# Changes to a minibinder for 7,8-dihydroneopterin aldolase

The target was 7,8-dihydroneopterin aldolase from an Alphaproteobacteria bacterium.

Target sequence: MAKSLPQTGRGQVLPTRSSRKIVVRNLVLPARVGVYRHEQSTPQQVRINLELAIKNPQGPLDDEINNVVSYEDTVLSVKEVLEQGHINLVETLAEMIVDLCFVDERVEGVRVGIEKLHAIPEAESVGVEIERFRSEH

Starting binder: RRRRRRRGGRGRGRRRRGREREYKIRRLKRLIKGLPRLAKRYSKNPQMVKIILKLIKKFRKRLKALQ

A model of the two together, with the target as the first chain:
């Protein structure tokens, strides 16, 4: 579970205006990720979960439109990262995705989880989860 | 004789699709504008630069198709 340590104080909420989250759940794609040499040549199944908190000053109509468009662009960006050659660390993959999501200035927060589905036979999955807010450096 | 029929669902559907297209265009323009700055921050990471350049190309192609 991503911890929101950069939250301003206890129970204090983000800006008073309402915000919406764009959600991509359980996106399963092949990726070349991992530090072991056998992971460099063979893609493995990873499961990606994304939540983007976006600014919503325009009201409910724009919210529906924003959700549809943001899904498509976000998934395209994730696919491009995974189609690039091998990446050593799942953490590096997550950082790339986070930075790509923040290119849209309306995105105020990003949570990304990336899990290897078959890396440890006894576990359903293993991986990392990162949460970042635009107001943090 | 009555003009009320024209304010029905067809008008709402067309307006929604027009706003959807306009939103897509604005978002693509935002992404295309912001991605070069990200590439500069990643100038020491050729893998990330390559990803960003491909995204710029894909978003420009999609933007052109919507205009």
């Amino acid at each position: 579970m991503a911890k929101s340590l950069p939250q301003t104080g206890r129970g204090q909420v983000l800006p008073t205006r309402s915000s919406r989250k764009i959600v991509v759940r359980n996106l399963v794609l092949p990726a070349r990720v991992g530090v072991y040499r056998h992971e460099q040549s063979t893609p493995q199944q990873v499961r990606i979960n994304l939540e983007l908190a976006i600014k919503n000053p325009q009201g409910p109509l724009d919210d529906e439109i924003n959700n549809v468009v943001s899904y498509e662009d976000t998934v395209l960006s994730v696919k491009e990262v995974l189609e690039q050659g091998h990446i050593n660390l799942v953490e590096t993959l997550a950082e790339m995705i986070v930075d790509l999501c923040f290119v849209d200035e309306r995105v105020e927060g990003v949570r990304v989880g990336i899990e290897k589905l078959h890396a440890i036979p006894e576990a359903e999955s293993v991986g990392v989860e990162i949460e970042r807010f635009r107001s943090e450096h | 004789r009555r003009r009320r029929r024209r304010r029905g669902g067809r008008g709402r559907g067309r307006r929604r699709r027009g706003r959807e297209r306009e939103y897509k265009i604005r978002r693509l323009k935002r992404l295309i504008k912001g991605l070069p700055r990200l590439a500069k921050r990643y100038s020491k990471n050729p893998q990330m630069v390559k990803i960003i350049l491909k995204l710029i190309k894909k978003f420009r192609k999609r933007l052109k198709a919507l205009q």

All structures and binding effects described here were computed, not measured.

Mutant 1. R30K/M48I/K58V changed both binder helices. Arg30 had sat near the target's like-charged Arg106, Met48 against its Met96 and Leu100, and Lys58 against Leu76 while forming a salt bridge with Glu80. Predicted binding was reduced relative to the starting design, which remained the current lead. Lys30 grazed Val103, Ile48 traded Leu100 for Thr92, and Val58 touched Glu80 without a charge to pair with it. Either the lost hydrophobic contacts or the lost salt bridge could have been responsible.

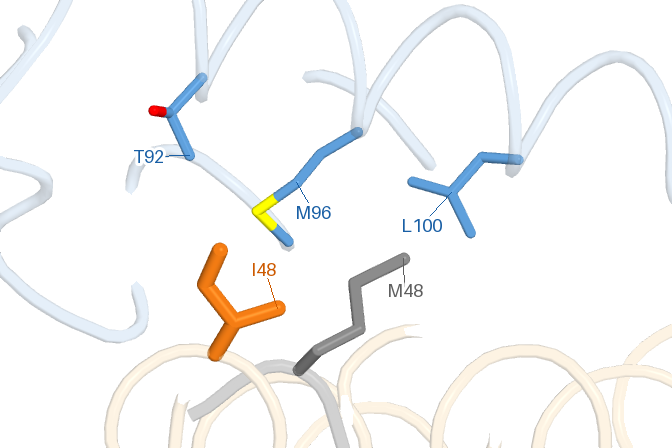
M48I near target Thr92, Met96 and Leu100, with the old side chain gray, the new one orange and target residues blue. Only one of the repeated predictions is pictured each time, with dashes for its possible hydrogen bonds; the text goes by what most predictions agree on, which may be fewer bonds.

Mutant 2. M48Y alone replaced the helix 2 methionine that lay against target Met96 and Leu100. The change was computed to be unfavorable. Tyr48 touched Thr92 and Met96 but, like isoleucine, missed Leu100. A flexible, unbranched side chain probably fitted this hydrophobic patch better than a rigid ring.

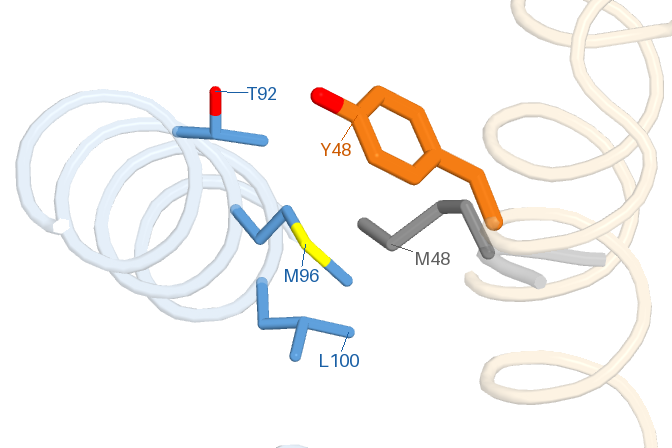
M48Y with target Thr92, Met96 and Leu100.

Mutant 3. L38F put an aromatic ring in helix 1, where leucine had contacted target Asp99, Leu100 and Val103. This mutant was predicted to bind more weakly. Phe38 kept Asp99 and Val103 but lost Leu100, despite being larger. Shape seemed to matter here as well as hydrophobicity, and a new salt bridge from binder Arg41 to Asp99 did not compensate.

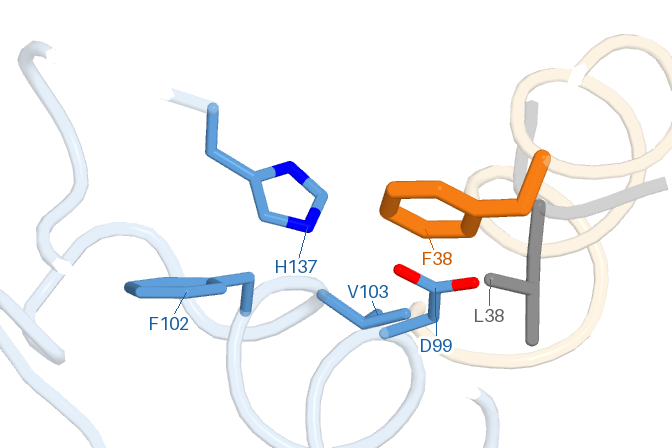
L38F with target Asp99, Phe102 and Val103, the old binder overlaid on the new pose.

Mutant 4. R16K exchanged basic residues at a helix 1 position with no persistent target contact. Predicted binding was essentially unchanged, and the current lead stayed. Lys16 formed a salt bridge with target Glu64, but an exposed ion pair at the edge of an interface may gain little over contact with water.

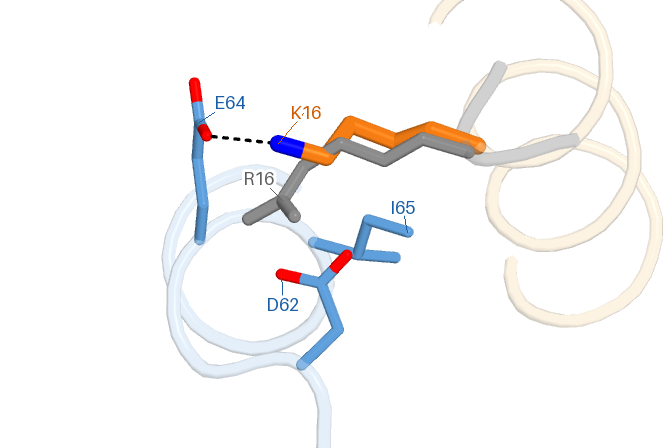
R16K with target Asp62, Glu64 and Ile65.

Mutant 5. L38S placed a small polar residue where leucine had met target Asp99, Leu100 and Val103. The predicted effect was strongly negative. Ser38 hydrogen-bonded to Asp99 but reached neither hydrophobic residue. The binder shifted, and its Leu31 and Leu35 lost Asp73 and Val103, respectively. Leu38 therefore appeared to anchor helix 1 in a way that a hydrogen bond could not replace.

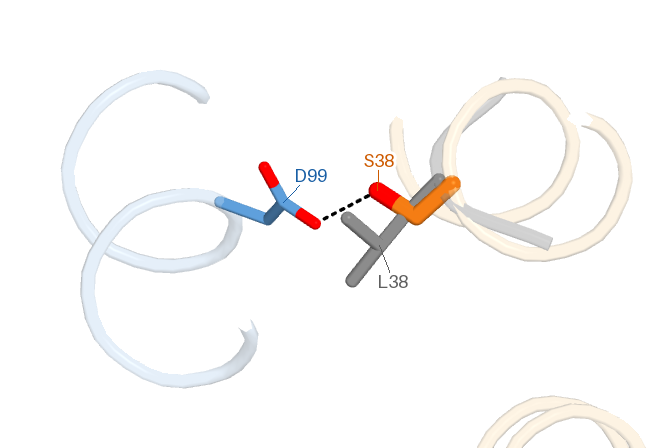
L38S with target Asp99, the old binder overlaid on the new pose.

Mutant 6. E20M/L31H/M48Y combined the tyrosine substitution with changes in helix 1. Glu20 had grazed target Ile65, Leu31 had rested against Asp73, Val103 and Asp104, and Met48 against Met96 and Leu100. The combination was expected to reduce affinity. Met20 made fuller contact with Ile65, but His31 lost Asp104 and Tyr48 again missed Leu100. M48Y had been unfavorable alone, so the other changes could not be judged.

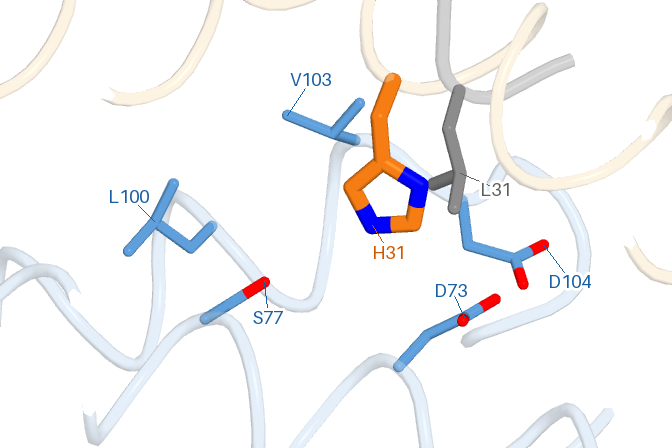
L31H with target Asp73, Val103 and Asp104.

Mutant 7. In R19E/G34R/M48Q, the original Arg19 and Gly34 had only brushed target Ile65 and Val103, respectively, while Met48 had covered Met96 and Leu100. Predicted binding was reduced. Glu19 remained marginal, whereas Arg34 gained a hydrogen bond to the Val103 backbone and a salt bridge with Glu105. Gln48 kept only Met96, making it another replacement that lost Leu100. That loss may have outweighed the added polar contacts, although Arg34 could have carried its own cost.

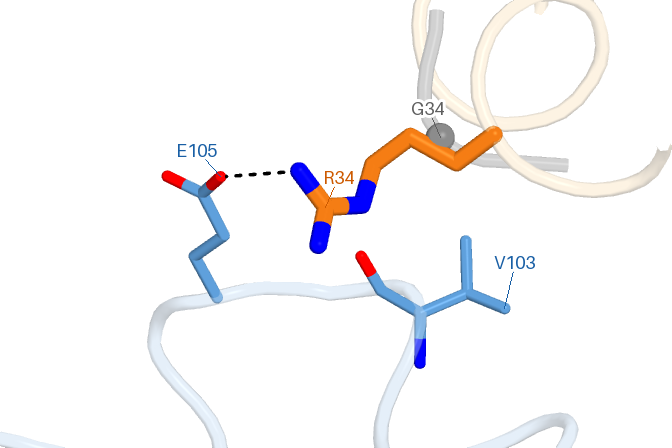
G34R with target Val103 and Glu105.

Mutant 8. R27Y/L38E/Q47K replaced an arginine that touched target Val69 and paired with Asp73, the leucine against Asp99, Leu100 and Val103, and a glutamine hydrogen-bonded to the His86 backbone. The set was computed to be unfavorable. Tyr27 lay along Val69, Ser70 and Asp73, and Lys47 against Ile87. Glu38 lost Leu100 and brought a negative charge close to Asp99, which made it the likeliest cause.

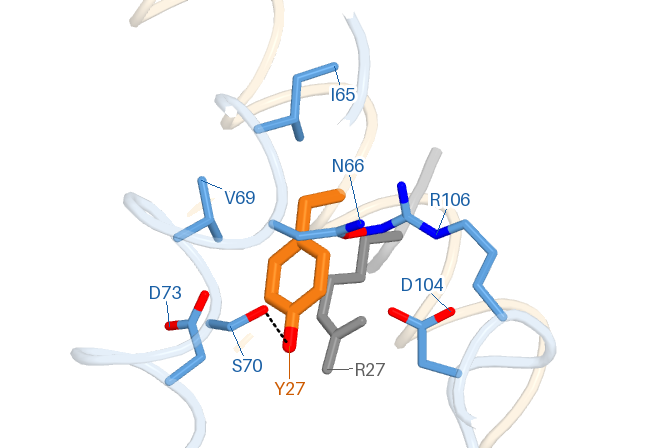
R27Y with target Val69, Ser70 and Asp73.

Mutant 9. R19H/L28F/R30F was confined to helix 1. Arg19 had brushed target Ile65, Leu28 had no lasting target contact, and Arg30 had been near Arg106. Much weaker binding was predicted. His19 made no stable contact, Phe28 grazed Asp73, and Phe30 lay against Asp104 and Glu105. Aromatic rings may have been poor partners for these acidic groups, but the contacts did not explain so large a drop.

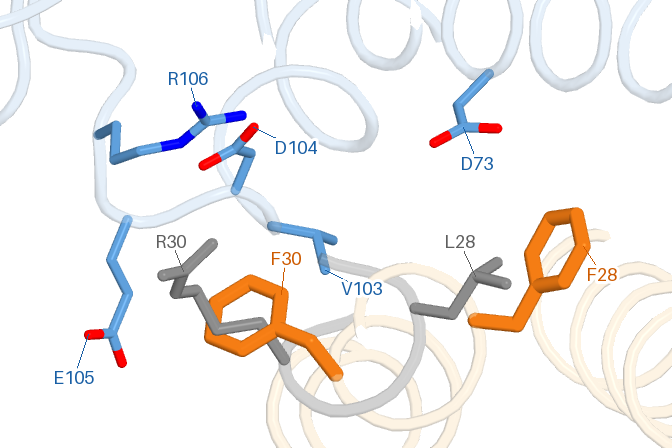
R30F and L28F with target Asp73, Asp104 and Glu105.

Mutant 10. E20Y/Q47G/L55F altered the glutamate that grazed target Ile65, the glutamine bonded to the His86 backbone, and a helix 2 leucine seated against Ser77, Glu80 and Leu100. The changes were expected to reduce affinity sharply. Tyr20 reached Leu61, Glu64 and Ile65, Gly47 lost the hydrogen bond, and Phe55 exchanged Glu80 for Leu76. The binder also moved on the target. Extra bulk at 55 or a helix-weakening glycine at 47 could have contributed.

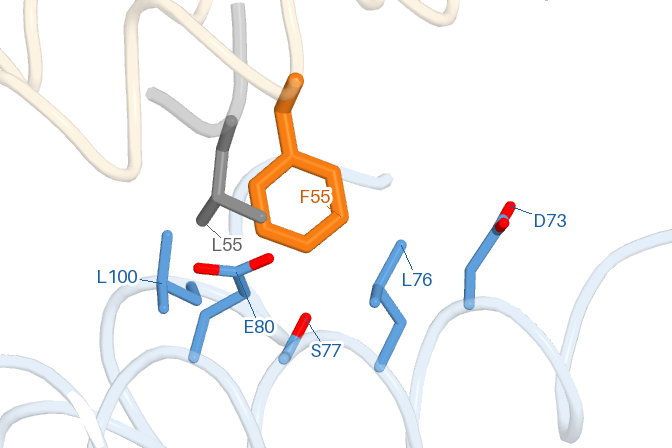
L55F with target Leu76, Ser77, Glu80 and Leu100.

Mutant 11. R27Q removed the charge from the helix 1 residue that touched target Val69 and formed a salt bridge with Asp73. Predicted binding was improved, and this mutant became the current lead. Gln27 stayed against Val69 and hydrogen-bonded to its backbone. The salt bridge was thus dispensable. A shorter, neutral side chain may have been easier to bury, especially with the target's positive Arg106 nearby.

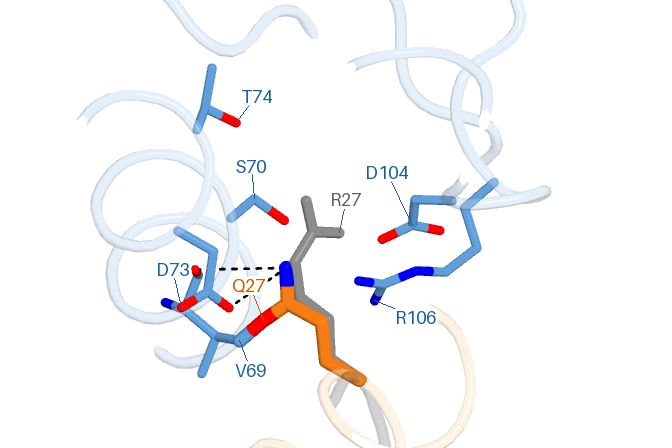
R27Q with target Val69, Asp73 and Arg106.

Mutant 12. K50R, made on the lead carrying R27Q, changed a helix 2 lysine that lay against target Gln84. The predicted effect was neutral, and the change was not kept. Arg50 touched Gln84 only lightly, suggesting that this peripheral position accepted either long basic residue.

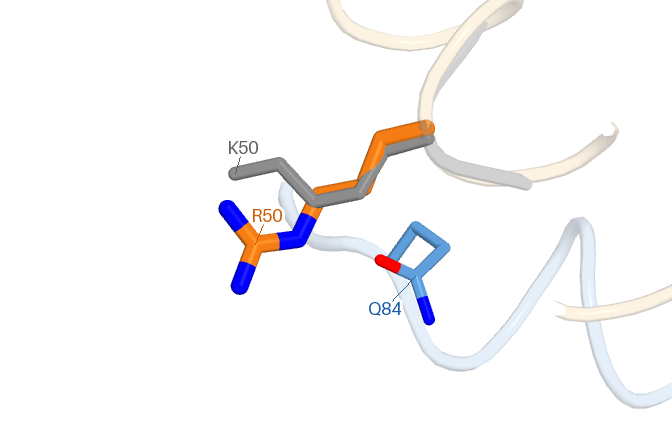
K50R with target Gln84.

Mutant 13. G34A added a methyl group where the binder's glycine had just brushed target Val103. The mutant was predicted to bind more weakly. Ala34 made the same faint contact, so the contacts offered no explanation. Arginine here had also appeared in an unfavorable mutant, and glycine may have let helix 1 settle closer to the target.

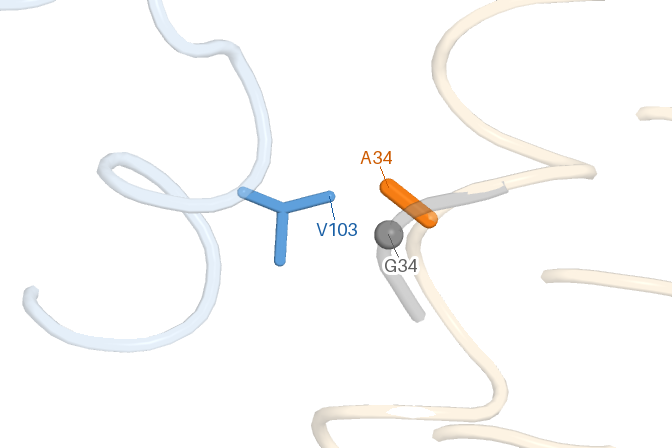
G34A with target Val103.

Mutant 14. R30S shortened a binder residue that, in the current lead, formed a salt bridge with target Glu105 while sitting near Arg106. Predicted binding was about the same, and Arg30 was retained. Ser30 had no persistent contact with the target. The lost attraction and the relieved repulsion may have roughly cancelled.

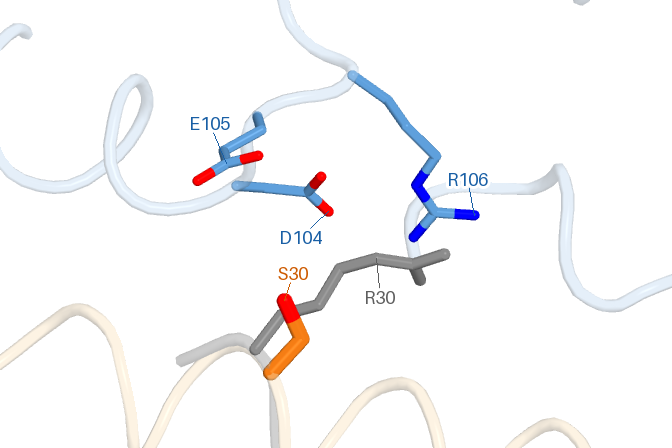
R30S with target Asp104, Glu105 and Arg106.

Mutant 15. K24E/Q47V/I51T involved both helices. Lys24 had touched target Val69, Gln47 had bonded to the His86 backbone and touched Ile87, and Ile51 had rested against Glu80, Val81 and Gln84. The combination was expected to enhance affinity and became the current lead. Glu24 lost its target contact and Thr51 kept Glu80 and Val81, while Val47 nestled among Gln84, Gly85, Ile87 and Met96. Binder Tyr42 also reached Met96. Better nonpolar packing at the start of helix 2 was a plausible cause, though none of the changes was tested alone.

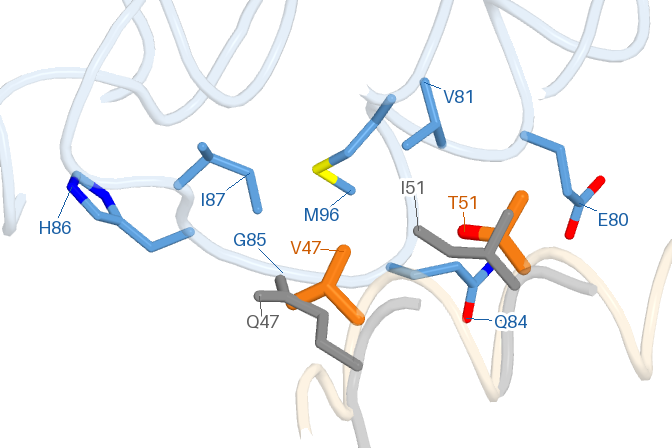
Q47V and I51T with target Glu80, Val81, Gln84, Gly85, Ile87 and Met96.

Mutant 16. K54E/L55I/R62G changed helix 2 of the new lead. Lys54 had lain against target Glu80, Leu55 against Leu76, Ser77 and Glu80, and Arg62 had paired with Asp73. The result was computed to be highly unfavorable. Glu54 faced the like-charged Glu80, Ile55 traded Leu76 for Leu100, and Gly62 lost the salt bridge. Binder Val47 also lost Gly85 and Ile87. Poorer charge matching with this acidic face probably contributed, although the changes could not be separated.

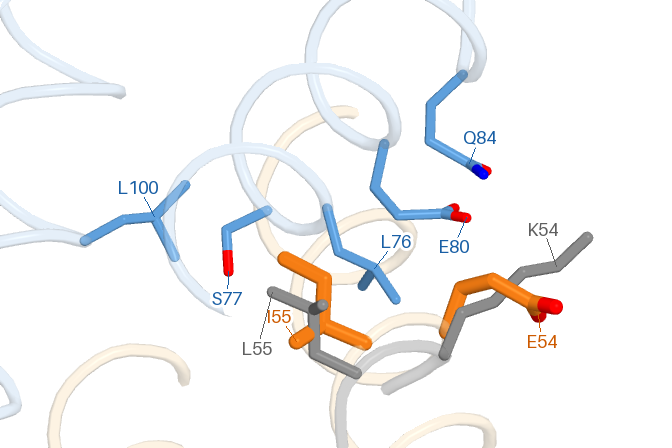
L55I and K54E with target Leu76, Ser77, Glu80 and Leu100.

Mutant 17. In R19K/Y23F/F59P, the original Arg19 had grazed target Ile65, Tyr23 had touched Val69 and hydrogen-bonded to the Asn66 backbone and Arg106, and Phe59 had contacted Leu76. Predicted binding was little changed, so the current lead was kept. Phe23 touched only Arg106, and Lys19 and Pro59 made no lasting contacts. The tolerance was surprising, since proline usually disrupts a helix. New contacts, including a salt bridge from binder Lys58 to Asp73, may have offset the losses.

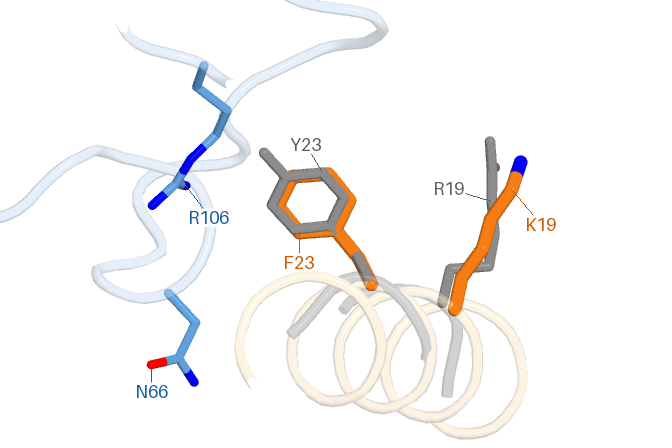
Y23F and R19K with target Asn66 and Arg106, the old binder overlaid on the new pose.

Mutant 18. E20Q neutralized a helix 1 glutamate that had no stable target contact in the current lead. The predicted effect was negligible, and the change was dropped. Gln20 only skimmed target Val68, consistent with a position outside the main interface.

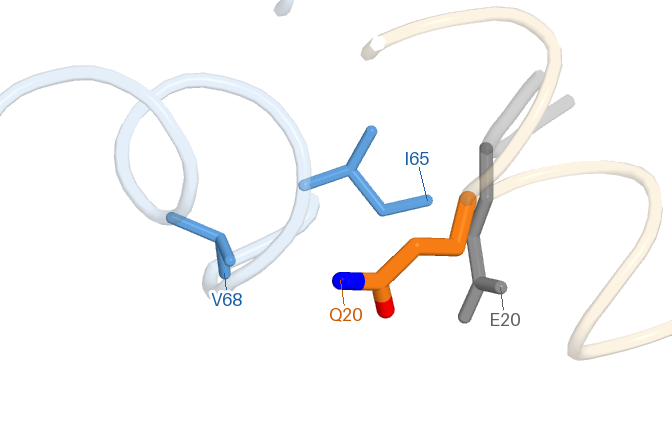
E20Q with target Ile65 and Val68.

The best design overall was mutant 15, carrying K24E/R27Q/Q47V/I51T. It was predicted to bind much more tightly than the starting design, with a confidently modelled interface.

Final binder: RRRRRRRGGRGRGRRRRGREREYEIRQLKRLIKGLPRLAKRYSKNPVMVKTILKLIKKFRKRLKALQ

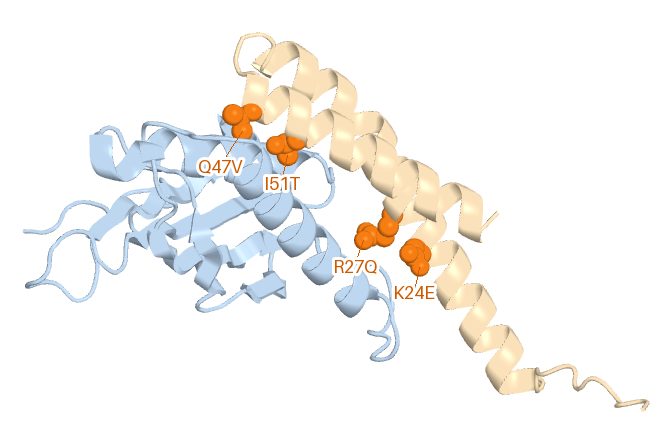
The final complex, with the target pale blue, the binder pale orange and side chains that differ from the start as orange spheres.

The predictions favored close-fitting nonpolar side chains on the target's Met96, Leu100 and Val103 patch. Binder Leu38 and Met48 had the clearest support, since every replacement lost Leu100 and came with weaker predicted binding. Leu31, Leu35 and Tyr42 flanked them. On helix 2, Val47 with Thr51 suited the surface around target Val81, Gly85 and Ile87, and Leu55 lay against Leu76 and Ser77, though the evidence for these came from combined changes.

Around this core, the predictions favored neutral glutamine at binder position 27, beside target Val69 and Arg106, and glycine at 34. The best model placed basic residues opposite the target's acids: Arg41 at Asp99, Lys54 and Lys58 at Glu80, and Arg62 at Asp73. Conservative changes at 16, 20 and 50 made little predicted difference. The features to avoid were aromatic or polar replacements at 38 and 48 and, less certainly, acidic residues facing Asp99 or Glu80 and aromatic rings beside Asp104 and Glu105.